The target is a phage-related protein from Bartonella bovis.

Target sequence: MSNVIPWIRFYLDDWASGTGGMTPEQRGIYIMLLICMYDKKSPVKEDFKTLARVCNCTEKKLATVVDYLIKNDKLVQTNEGLWNLRVEEELKEAAFIQEQEENYGN

Starting antibody Fv, with the heavy and light chains each numbered sequentially: VH: EVQLQQSGAELVRPGASVKLSCTASGFPFRRNYTHWVKQRPEQGLEWIGRIVPLLDFIRYAPKFQDKATITADTSSNTAYLQLSSLTSEDTAVYYCTRLPIYGEGTLDYWGQGTTLTVSS VL: DIQMTQTTSSLSASLGDRVTISCRASQDIFRNVNWYQQKPDGTVKLLIYYTSKLQSGVPSRFSGSGSGTDYSLTISNLEQEDIATYFCQQYVDRPLTFGGGTKLEIK

Modelled complex:
């Protein structure tokens, strides 16, 4: 898709209300993990050394925040790594819309 | 329209087990969180736990870890709550409810509730 | 666990009145409070999320406020259909916990 802009739909009210009890550090780690998932389009491996560098934090801090996020239904764990159900739905919707545009153009 | 249809009232003896059901329609059941909540007049509403059916990803409140078993059948869009070693303290109304993937932190649709009575 | 306390268990008011139902958390919950309505038949409905945001389809006579540990639900211009029990709920941490409920009756 050469004309796809690397962006996602962002639900402002959901973010504000869903992360309202988080510290800025927790929010920052959360959004960076979501970005990794969107970028890879699949679960991200629980390689905390690598992920801590991406999130600009210590491995200990990352582990603590990931535990918090899983406990509070912001992330799920899969056999393939850390995941998010909204990311999955957004990627599915994006793929569906693109398929419809290609089929309709014929 | 979103619906959570729960199974009918149950009357059971102490020491038995019971399995309550919650059938979903009008939304993608397998990709949403289904939560279970217990209601007693004196204890109010208590969160039991939840499941993501597609992933079989289950979490319990510590209080219910040894009492409850949550499962789901994605082919029938049905979540289940099994309660074991029943006592009079398990007499309650049990609700299933949805935590949507949009509008995080809200239990936005609730089943009608199932009354469980544990009596000799 | 975070305790949510609704000290008023029942309340009577007249049609057209304005009532306020209070809820207190055992610690700061950073405005992560929802309000639910349970009708006498057991039907439960989300009214307010994140302290003050109105769920779609909920009448504007319902409003919420608060910060820190102290939160409230206000119902203006009471109507017959508002006969129900109202619960607050925190979602800052698991387990999710609810207030004990405030039963509203109309004279």
């Amino acid at each position: 898709m050469s004309n796809v802009i690397p962006w996602i739909r962002f639900y402002l009210d959901d973010w504000a209300s869903g992360t309202g009890g988080m510290t800025p550090e927790q929010r920052g780690i959360y959004i960076m993990l979501l970005i990794c998932m969107y970028d890879k389009k699949s679960p991200v491996k629980e390689d905390f050394k690598t992920l801590a560098r991406v999130c600009n934090c210590t491995e200990k801090k990352l582990a603590t925040v990931v535990d918090y996020l899983i406990k509070n239904d912001k992330l799920v764990q899969t056999n393939e790594g850390l995941w998010n159900l909204r990311v999955e739905e957004e990627l599915k919707e994006a793929a569906f819309i693109q398929e419809q545009e290609e089929n309709y153009g014929n | 329209e979103v619906q959570l249809q729960q199974s009918g009232a149950e009357l059971v003896r102490p020491g038995a087990s019971v399995k309550l059901s919650c059938t979903a329609s009008g939304f993608p059941f397998r990709r949403n969180y289904t939560h279970w909540v217990k209601q007693r007049p004196e204890q109010g509403l208590e969160w039991i736990g939840r499941i993501v059916p597609l992933l079989d990803f289950i979490r319990y409140a510590p209080k219910f870890q040894d009492k409850a078993t949550i499962t789901a059948d994605t082919s029938s869009n049905t979540a289940y709550l099994q309660l074991s070693s029943l006592t009079s303290e398990d007499t309650a109304v049990y609700y299933c409810t949805r935590l949507p993937i949009y509008g995080e932190g809200t239990l936005d649709y609730w089943g009608q509730g199932t009354t469980l009575t544990v009596s000799s | 666990d975070i305790q949510m306390t609704q000290t008023t268990s029942s309340l009577s008011a007249s049609l057209g009145d304005r009532v306020t139902i209070s809820c207190r958390a055992s610690q700061d919950i950073f405005r992560n409070v929802n309000w639910y309505q349970q009708k006498p038949d057991g039907t439960v409905k989300l009214l307010i999320y994140y302290t003050s945001k109105l769920q779609s389809g909920v009448p504007s006579r319902f409003s919420g406020s608060g910060s820190g540990t102290d939160y409230s639900l206000t119902i203006s211009n009471l109507e017959q259909e508002d006969i129900a029990t109202y619960f607050c709920q925190q979602y800052v941490d698991r387990p999710l916990t609810f207030g004990g409920g405030t039963k509203l009756e109309i004279k």

All structures described here, and all gains, losses and neutral effects, are computational estimates rather than measurements.

When introduced together into the starting design, the swaps heavy G103H and light D93E are predicted to impair binding severely. In the parent, the backbone of heavy G103 in CDR-H3 hydrogen bonds to target D14, while light D93 in CDR-L3 forms a salt bridge with target K71 and a hydrogen bond with target N72. The new design cannot be placed reliably on the target. Histidine may crowd a site suited to glycine, or glutamate may hold its charge too far out, but the effects cannot be separated. The parent is retained.

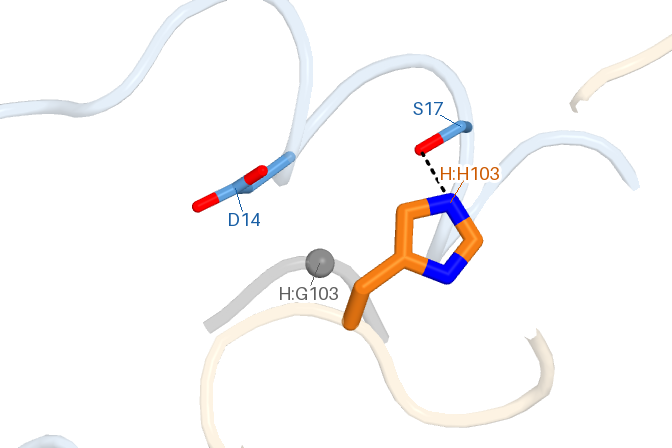
Heavy G103H beside target D14 and S17, with the old side chain in gray, the new one in orange and target residues in blue. Dashes in these pictures mark polar contacts in a single prediction; the description keeps to bonds found in a majority of the models.

For light Y50Q, the prediction is reduced binding. The parent's CDR-L2 tyrosine lies against target S17 and G20, and with glutamine the binding mode becomes uncertain. Such small residues leave the target backbone exposed, and a broad ring probably covers it better than a flexible amide. Tyrosine stays.

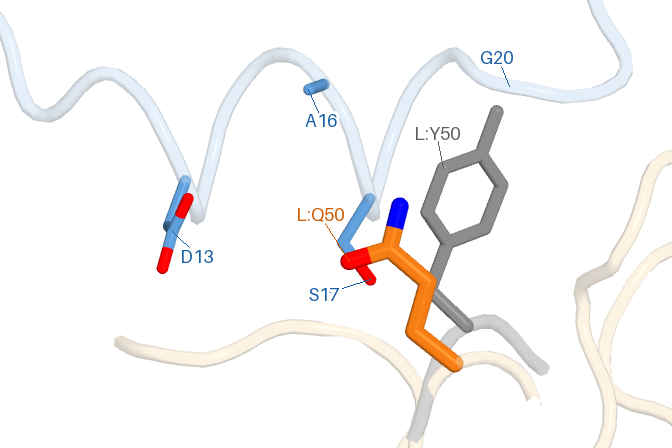
Light Y50Q with target D13, A16, S17 and G20.

Heavy L55S likely leaves complex formation about unchanged. Leucine in CDR-H2 touches target V76 and T78, whereas serine hydrogen bonds to the backbone of target Q77. Nearby, heavy F57 shifts from target I70 and V76 to Q77, heavy V52 reaches V76, and heavy R30 gains a salt bridge with target E88. The new contacts appear to offset the lost nonpolar packing, and the swap is not carried forward.

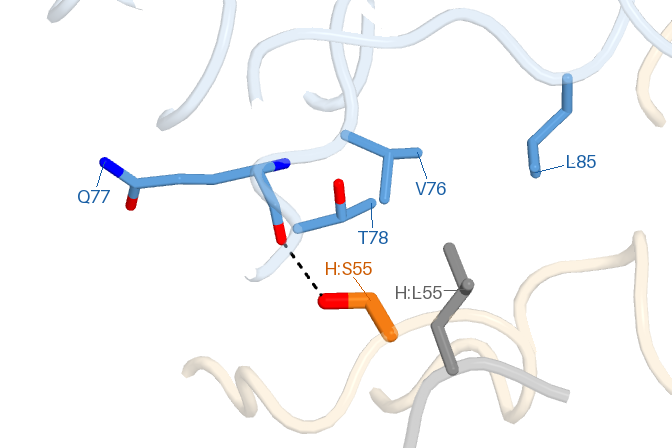
Heavy L55S with target V76, Q77, T78 and L85.

The design with heavy V52I is expected to bind more loosely than the parent. Both side chains meet target L85 from CDR-H2, so the added carbon finds no new partner. Meanwhile, heavy F57 loses target I70, heavy L99 loses target D73, and the salt bridge from heavy E104 to target R86 disappears. The extra bulk may displace its neighbors, and valine is kept.

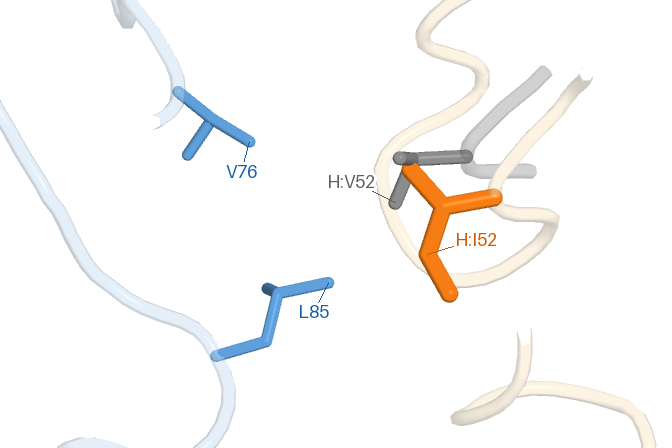
Heavy V52I with target V76 and L85.

According to the model, heavy I101D greatly diminishes binding. This CDR-H3 isoleucine rests against target L85 and E89, and its backbone hydrogen bonds to target R86. The aspartate design has no dependable placement. A carboxylate is a poor partner for leucine and could be repelled by E89, which plausibly outweighs any attraction to R86. The parent stands.

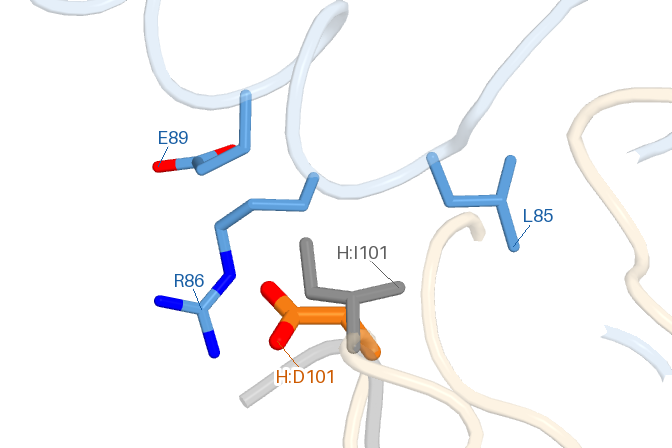
Heavy I101D with target L85, R86 and E89.

When introduced into the parent, heavy L99F is predicted to weaken binding sharply. Leucine in CDR-H3 sits against target D73, a residue also engaged by heavy Y33, heavy R50 and light R94. With phenylalanine, the complex is not modelled with confidence. A larger, rigid ring may not fit this crowded site, and the swap is dropped.

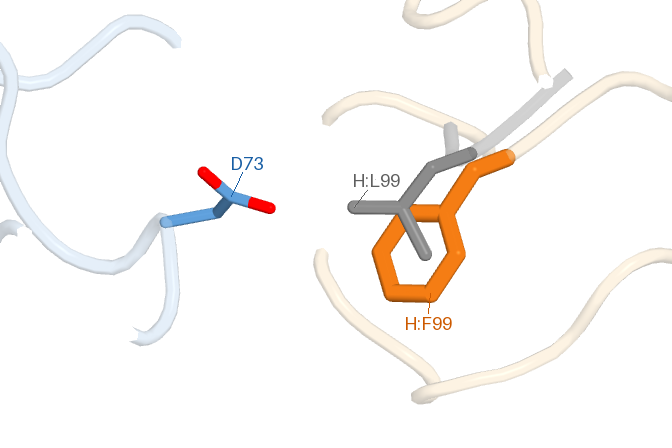
Heavy L99F with target D73.

For light N32P, the prediction is little change in binding. Asparagine in CDR-L1 only grazes target S17, G20 and G21, while proline makes firmer contact with G21. Light Y91 gains packing against target S17, and the backbone of light V92 hydrogen bonds to target Y68. However, heavy L99 loses target D73, heavy G103 loses its bond to target D14, and light F30 loses target G21. The exchange appears even, and the parent is retained.

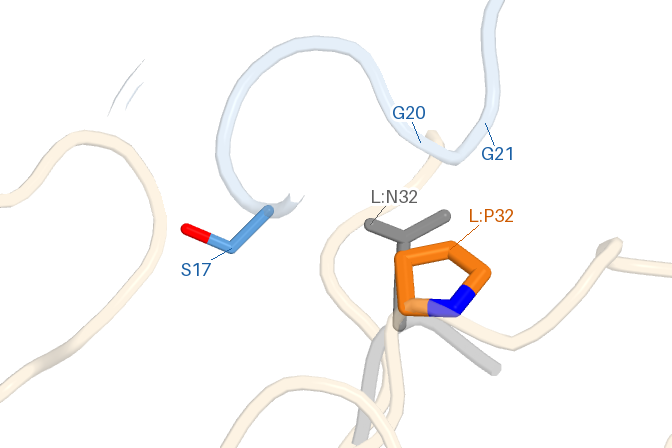
Light N32P with target S17, G20 and G21.

Light Y50T likely disfavors complex formation. In place of the ring's contacts with target S17 and G20, the model offers no reliable arrangement. Threonine keeps a hydroxyl but is short and branched. Together with the glutamine result, this suggests that polarity cannot replace the reach and flat surface of tyrosine, which is kept.

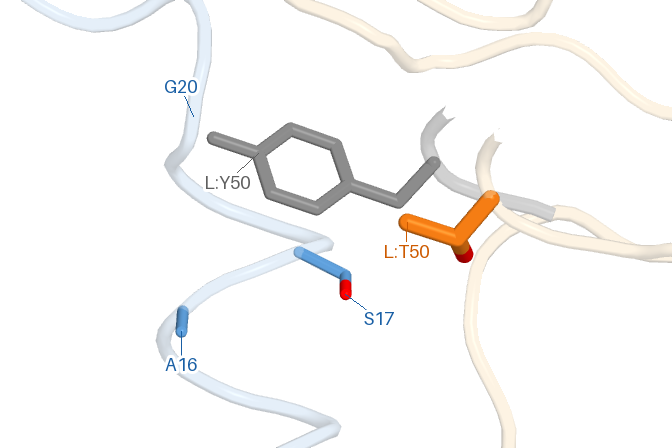
Light Y50T with target A16, S17 and G20.

The design with heavy Y33I is expected to bind far more loosely than the parent. In CDR-H1, the tyrosine hydrogen bonds to the backbone of target D73 and presses against D73 and L85. Isoleucine leaves the binding mode unresolved. It is hydrophobic but lacks both the ring and the hydroxyl, and either absence could matter. The swap is discarded.

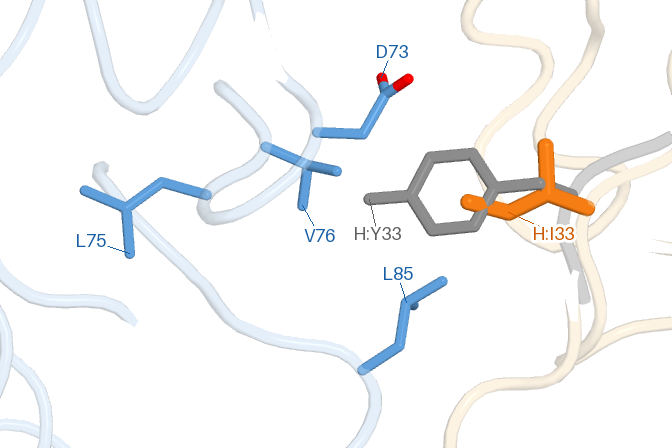
Heavy Y33I with target D73, L75, V76 and L85.

According to the model, light N32I has essentially no effect on binding. Isoleucine turns the asparagine's marginal contact into packing against target S17 and G20. Light F30 gains target G20, light Y91 gains packing against target S17, and heavy I101 against target R86. In return, light Y49 loses S17, light Y50 loses G20, and heavy L99 loses target D73. As with proline, nonpolar contact here seems mainly to redistribute the packing. The parent is unchanged.

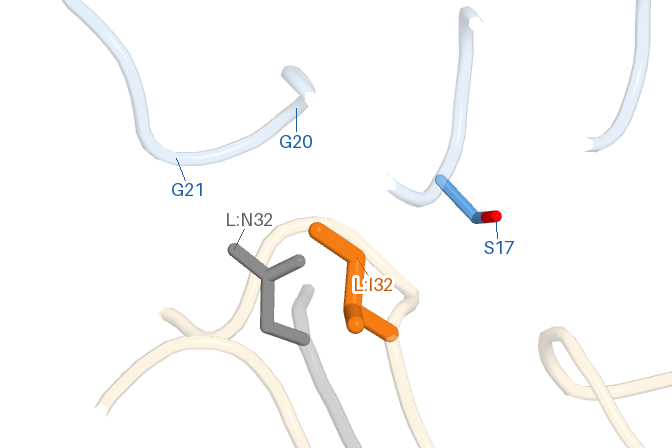
Light N32I with target S17, G20 and G21.

When introduced on its own, light D93S is predicted to impair binding severely. The parent's aspartate pairs with target K71 and hydrogen bonds to target N72, and the serine design cannot be positioned reliably. Serine is shorter and neutral, so it cannot form that salt bridge. A carboxylate appears important here, although the earlier double swap leaves open whether glutamate could serve. Aspartate stays.

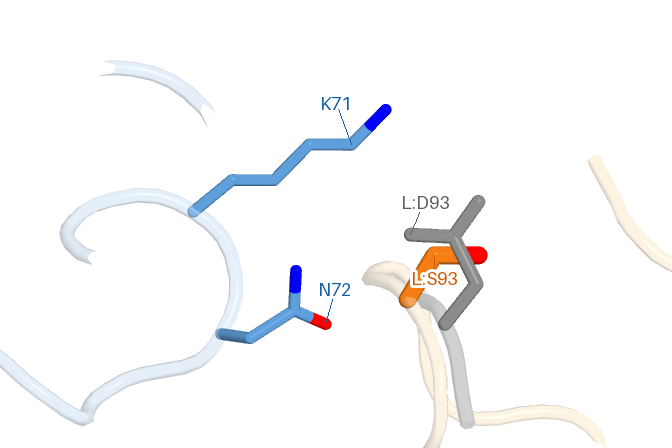
Light D93S with target K71 and N72.

For light Y91N, the prediction is roughly unchanged binding. The CDR-L3 tyrosine hydrogen bonds to the backbone of target S17, whereas asparagine makes no persistent contact. Light Y49 also loses target S17, light Y50 loses target G20, and heavy E104 loses its salt bridge with target R86. The contacts do not explain why these losses are tolerated. The swap is not adopted.

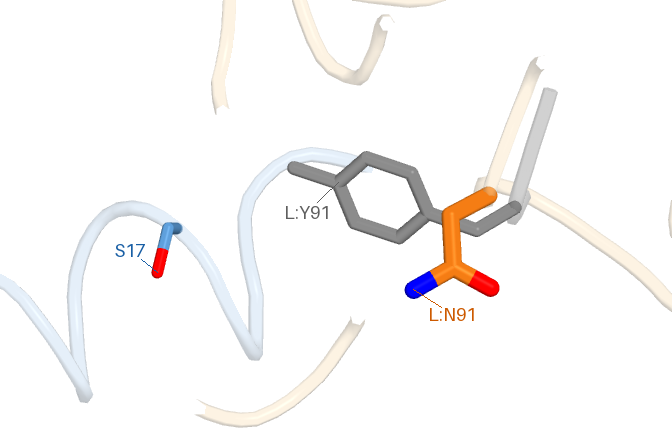
Light Y91N with target S17.

Heavy Y33F likely disfavors complex formation. Phenylalanine keeps the packing against target D73 and L85 but cannot hydrogen bond to the D73 backbone. Heavy R59 gains a salt bridge with D73 and a bond to the backbone of target I70, while heavy L99, G103 and E104 lose contacts with target D73, D14 and R86, respectively. The predicted penalty is smaller than for isoleucine, suggesting that ring and hydroxyl both contribute. Tyrosine is retained.

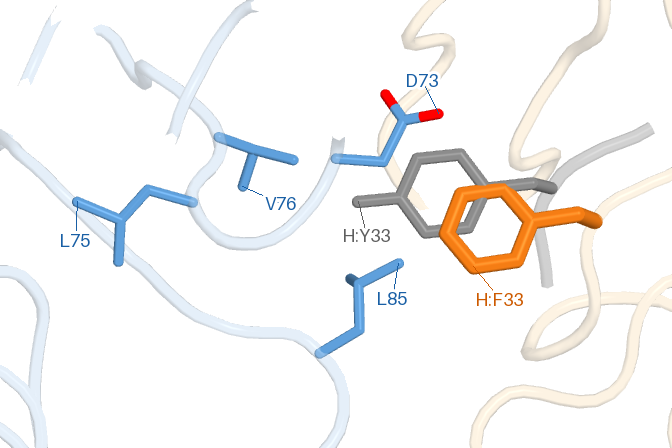
Heavy Y33F with target D73, L75, V76 and L85.

The design with light N32Q is expected to bind more tightly than the parent. Glutamine carries the same amide as asparagine on a side chain one carbon longer. It now hydrogen bonds to the backbone of target S17 and G21 and lies against G20. The advantage probably comes from combining reach with hydrogen bonding, which neither the proline nor the isoleucine side chain can do. This design becomes the parent.

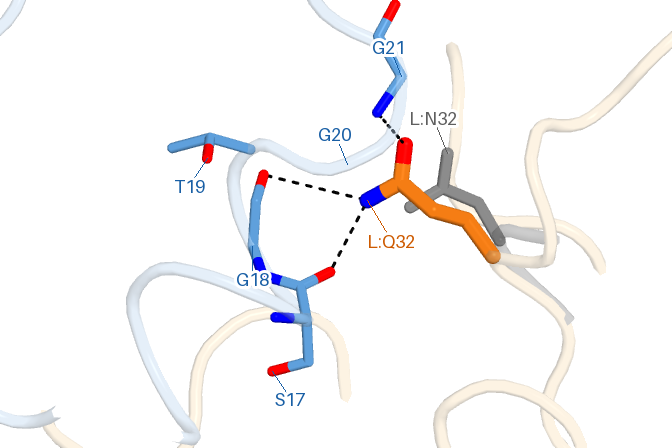
Light N32Q with target S17, G18, T19, G20 and G21.

According to the model, heavy L54K and light F30W together enhance binding. Heavy L54 in CDR-H2 has no lasting target contact, whereas lysine forms a salt bridge with target E88, despite the like charge of nearby target K92. In CDR-L1, tryptophan meets target G21 as phenylalanine does, with a larger ring. Heavy I101 also shifts its packing from target E89 to R86. The ion pair and the broader ring are both plausible contributors, but neither is tested alone. Both swaps join light N32Q in the new parent.

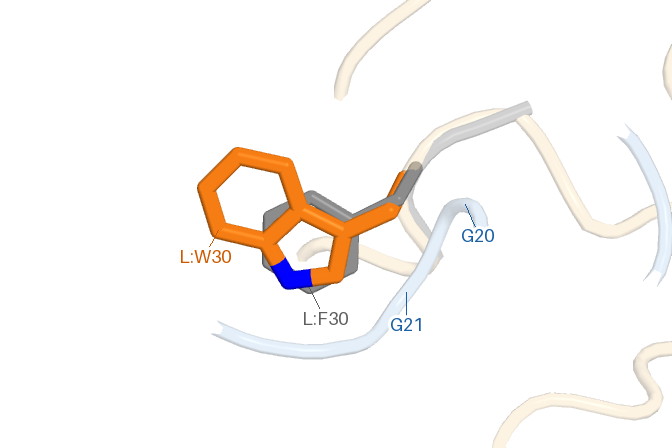
Light F30W with target G20 and G21.

When introduced into this parent, heavy Y33S is predicted to weaken binding greatly. Tyrosine's backbone hydrogen bond to target D73 and its packing against D73 and L85 vanish, as serine makes no stable contact. Heavy R50 and L99 also lose packing against D73, and heavy F57 against target Q77, although heavy I101 regains target E89. The results at this position suggest that the hydroxyl needs the ring to deliver it. The parent is kept.

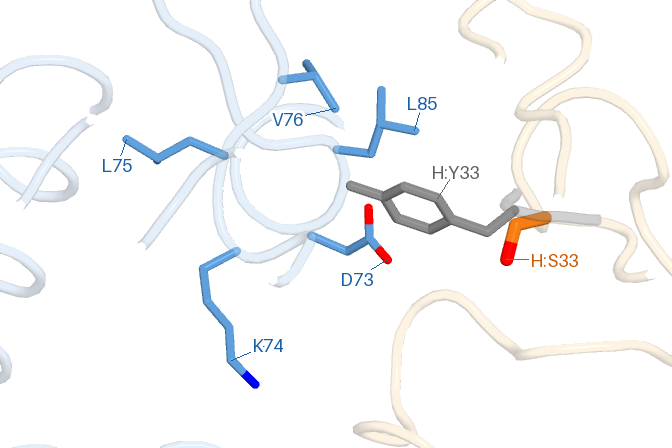
Heavy Y33S with target D73, K74, L75, V76 and L85.

For light R94I, the prediction is sharply reduced binding. This CDR-L3 arginine lies along target K71, N72 and D73, forms a salt bridge with D73, and bonds through its backbone to K71 and N72. Isoleucine preserves only the packing against K71 and the backbone bond to N72. Heavy L99 also loses target D73, and heavy F57 loses target Q77. Arginine's length and charge probably both help to secure this loop, and the swap is dropped.

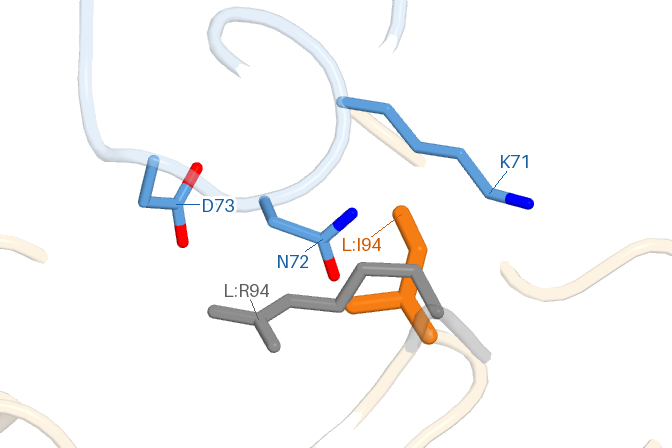
Light R94I with target K71, N72 and D73.

Heavy P100D likely favors complex formation. The CDR-H3 proline has no consistent target contact, and aspartate adds only a like charge near target D14, so direct contacts do not explain the gain. Elsewhere, heavy E104 gains a hydrogen bond to target Y30, and heavy R31 and Y33 gain packing against target E88 and V76, respectively. Heavy I101 loses its packing and backbone bond with target R86, and heavy Y102 loses target E89. Removing proline's backbone constraint may let the loop settle differently. The swap is carried forward.

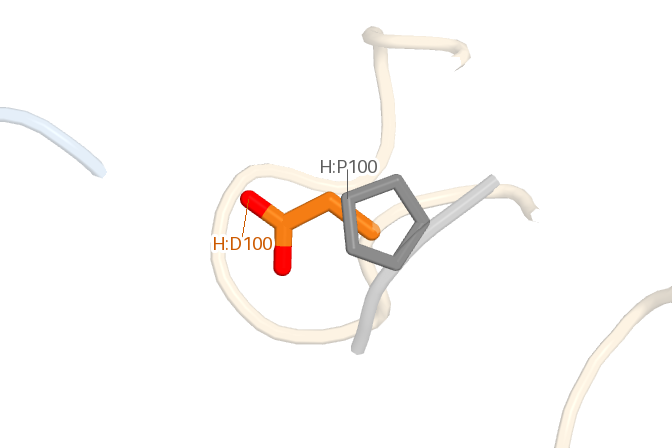
Heavy P100D, with no target residue close enough to be drawn.

The best design overall combines heavy L54K and P100D with light F30W and N32Q. It is predicted to bind far better than the starting design, and its interface is modelled with confidence.

Final sequence: VH: EVQLQQSGAELVRPGASVKLSCTASGFPFRRNYTHWVKQRPEQGLEWIGRIVPKLDFIRYAPKFQDKATITADTSSNTAYLQLSSLTSEDTAVYYCTRLDIYGEGTLDYWGQGTTLTVSS VL: DIQMTQTTSSLSASLGDRVTISCRASQDIWRQVNWYQQKPDGTVKLLIYYTSKLQSGVPSRFSGSGSGTDYSLTISNLEQEDIATYFCQQYVDRPLTFGGGTKLEIK

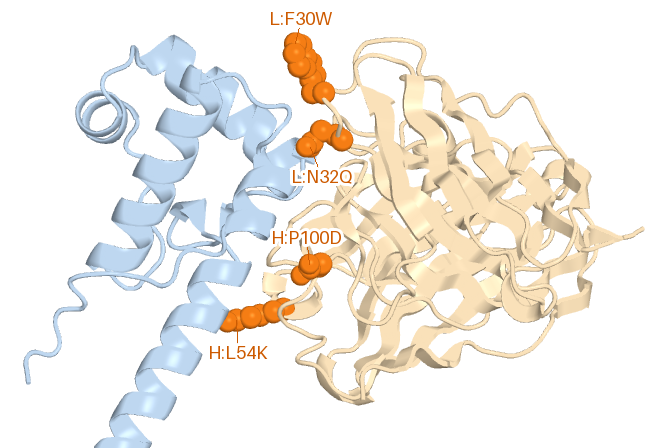
The whole final complex, with the target in pale blue, the binder in pale orange and side chains that differ from the start as orange spheres.

The predictions favor a binder that grips the target loop from K71 to K74 with closely matched side chains. Target D73 is best served by tyrosine at heavy 33, supplying both ring and hydroxyl, leucine at heavy 99, and a long, positive arginine at light 94. Target K71 calls for aspartate at light 93. The arginine at heavy 50 and glutamate at heavy 104 add modelled salt bridges to this loop, though neither is varied.

Around target L85, the predictions favor compact nonpolar residues, valine at heavy 52 and isoleucine at heavy 101. Along target S17 to G21, they favor tyrosine at light 50 and an amide at light 32 long enough to reach the backbone. Lysine at heavy 54, facing target E88, and tryptophan at light 30, over target G21, are supported only as a pair. Aspartate is preferred to proline at heavy 100, probably for an indirect reason, while heavy 55 and light 91 each tolerate a smaller polar residue.

The changes to avoid, on these predictions, are added bulk at heavy 52 or 99, negative charge at heavy 101, loss of charge at light 93 or 94, replacement of the tyrosines at heavy 33 and light 50, and the combination of heavy G103H with light D93E.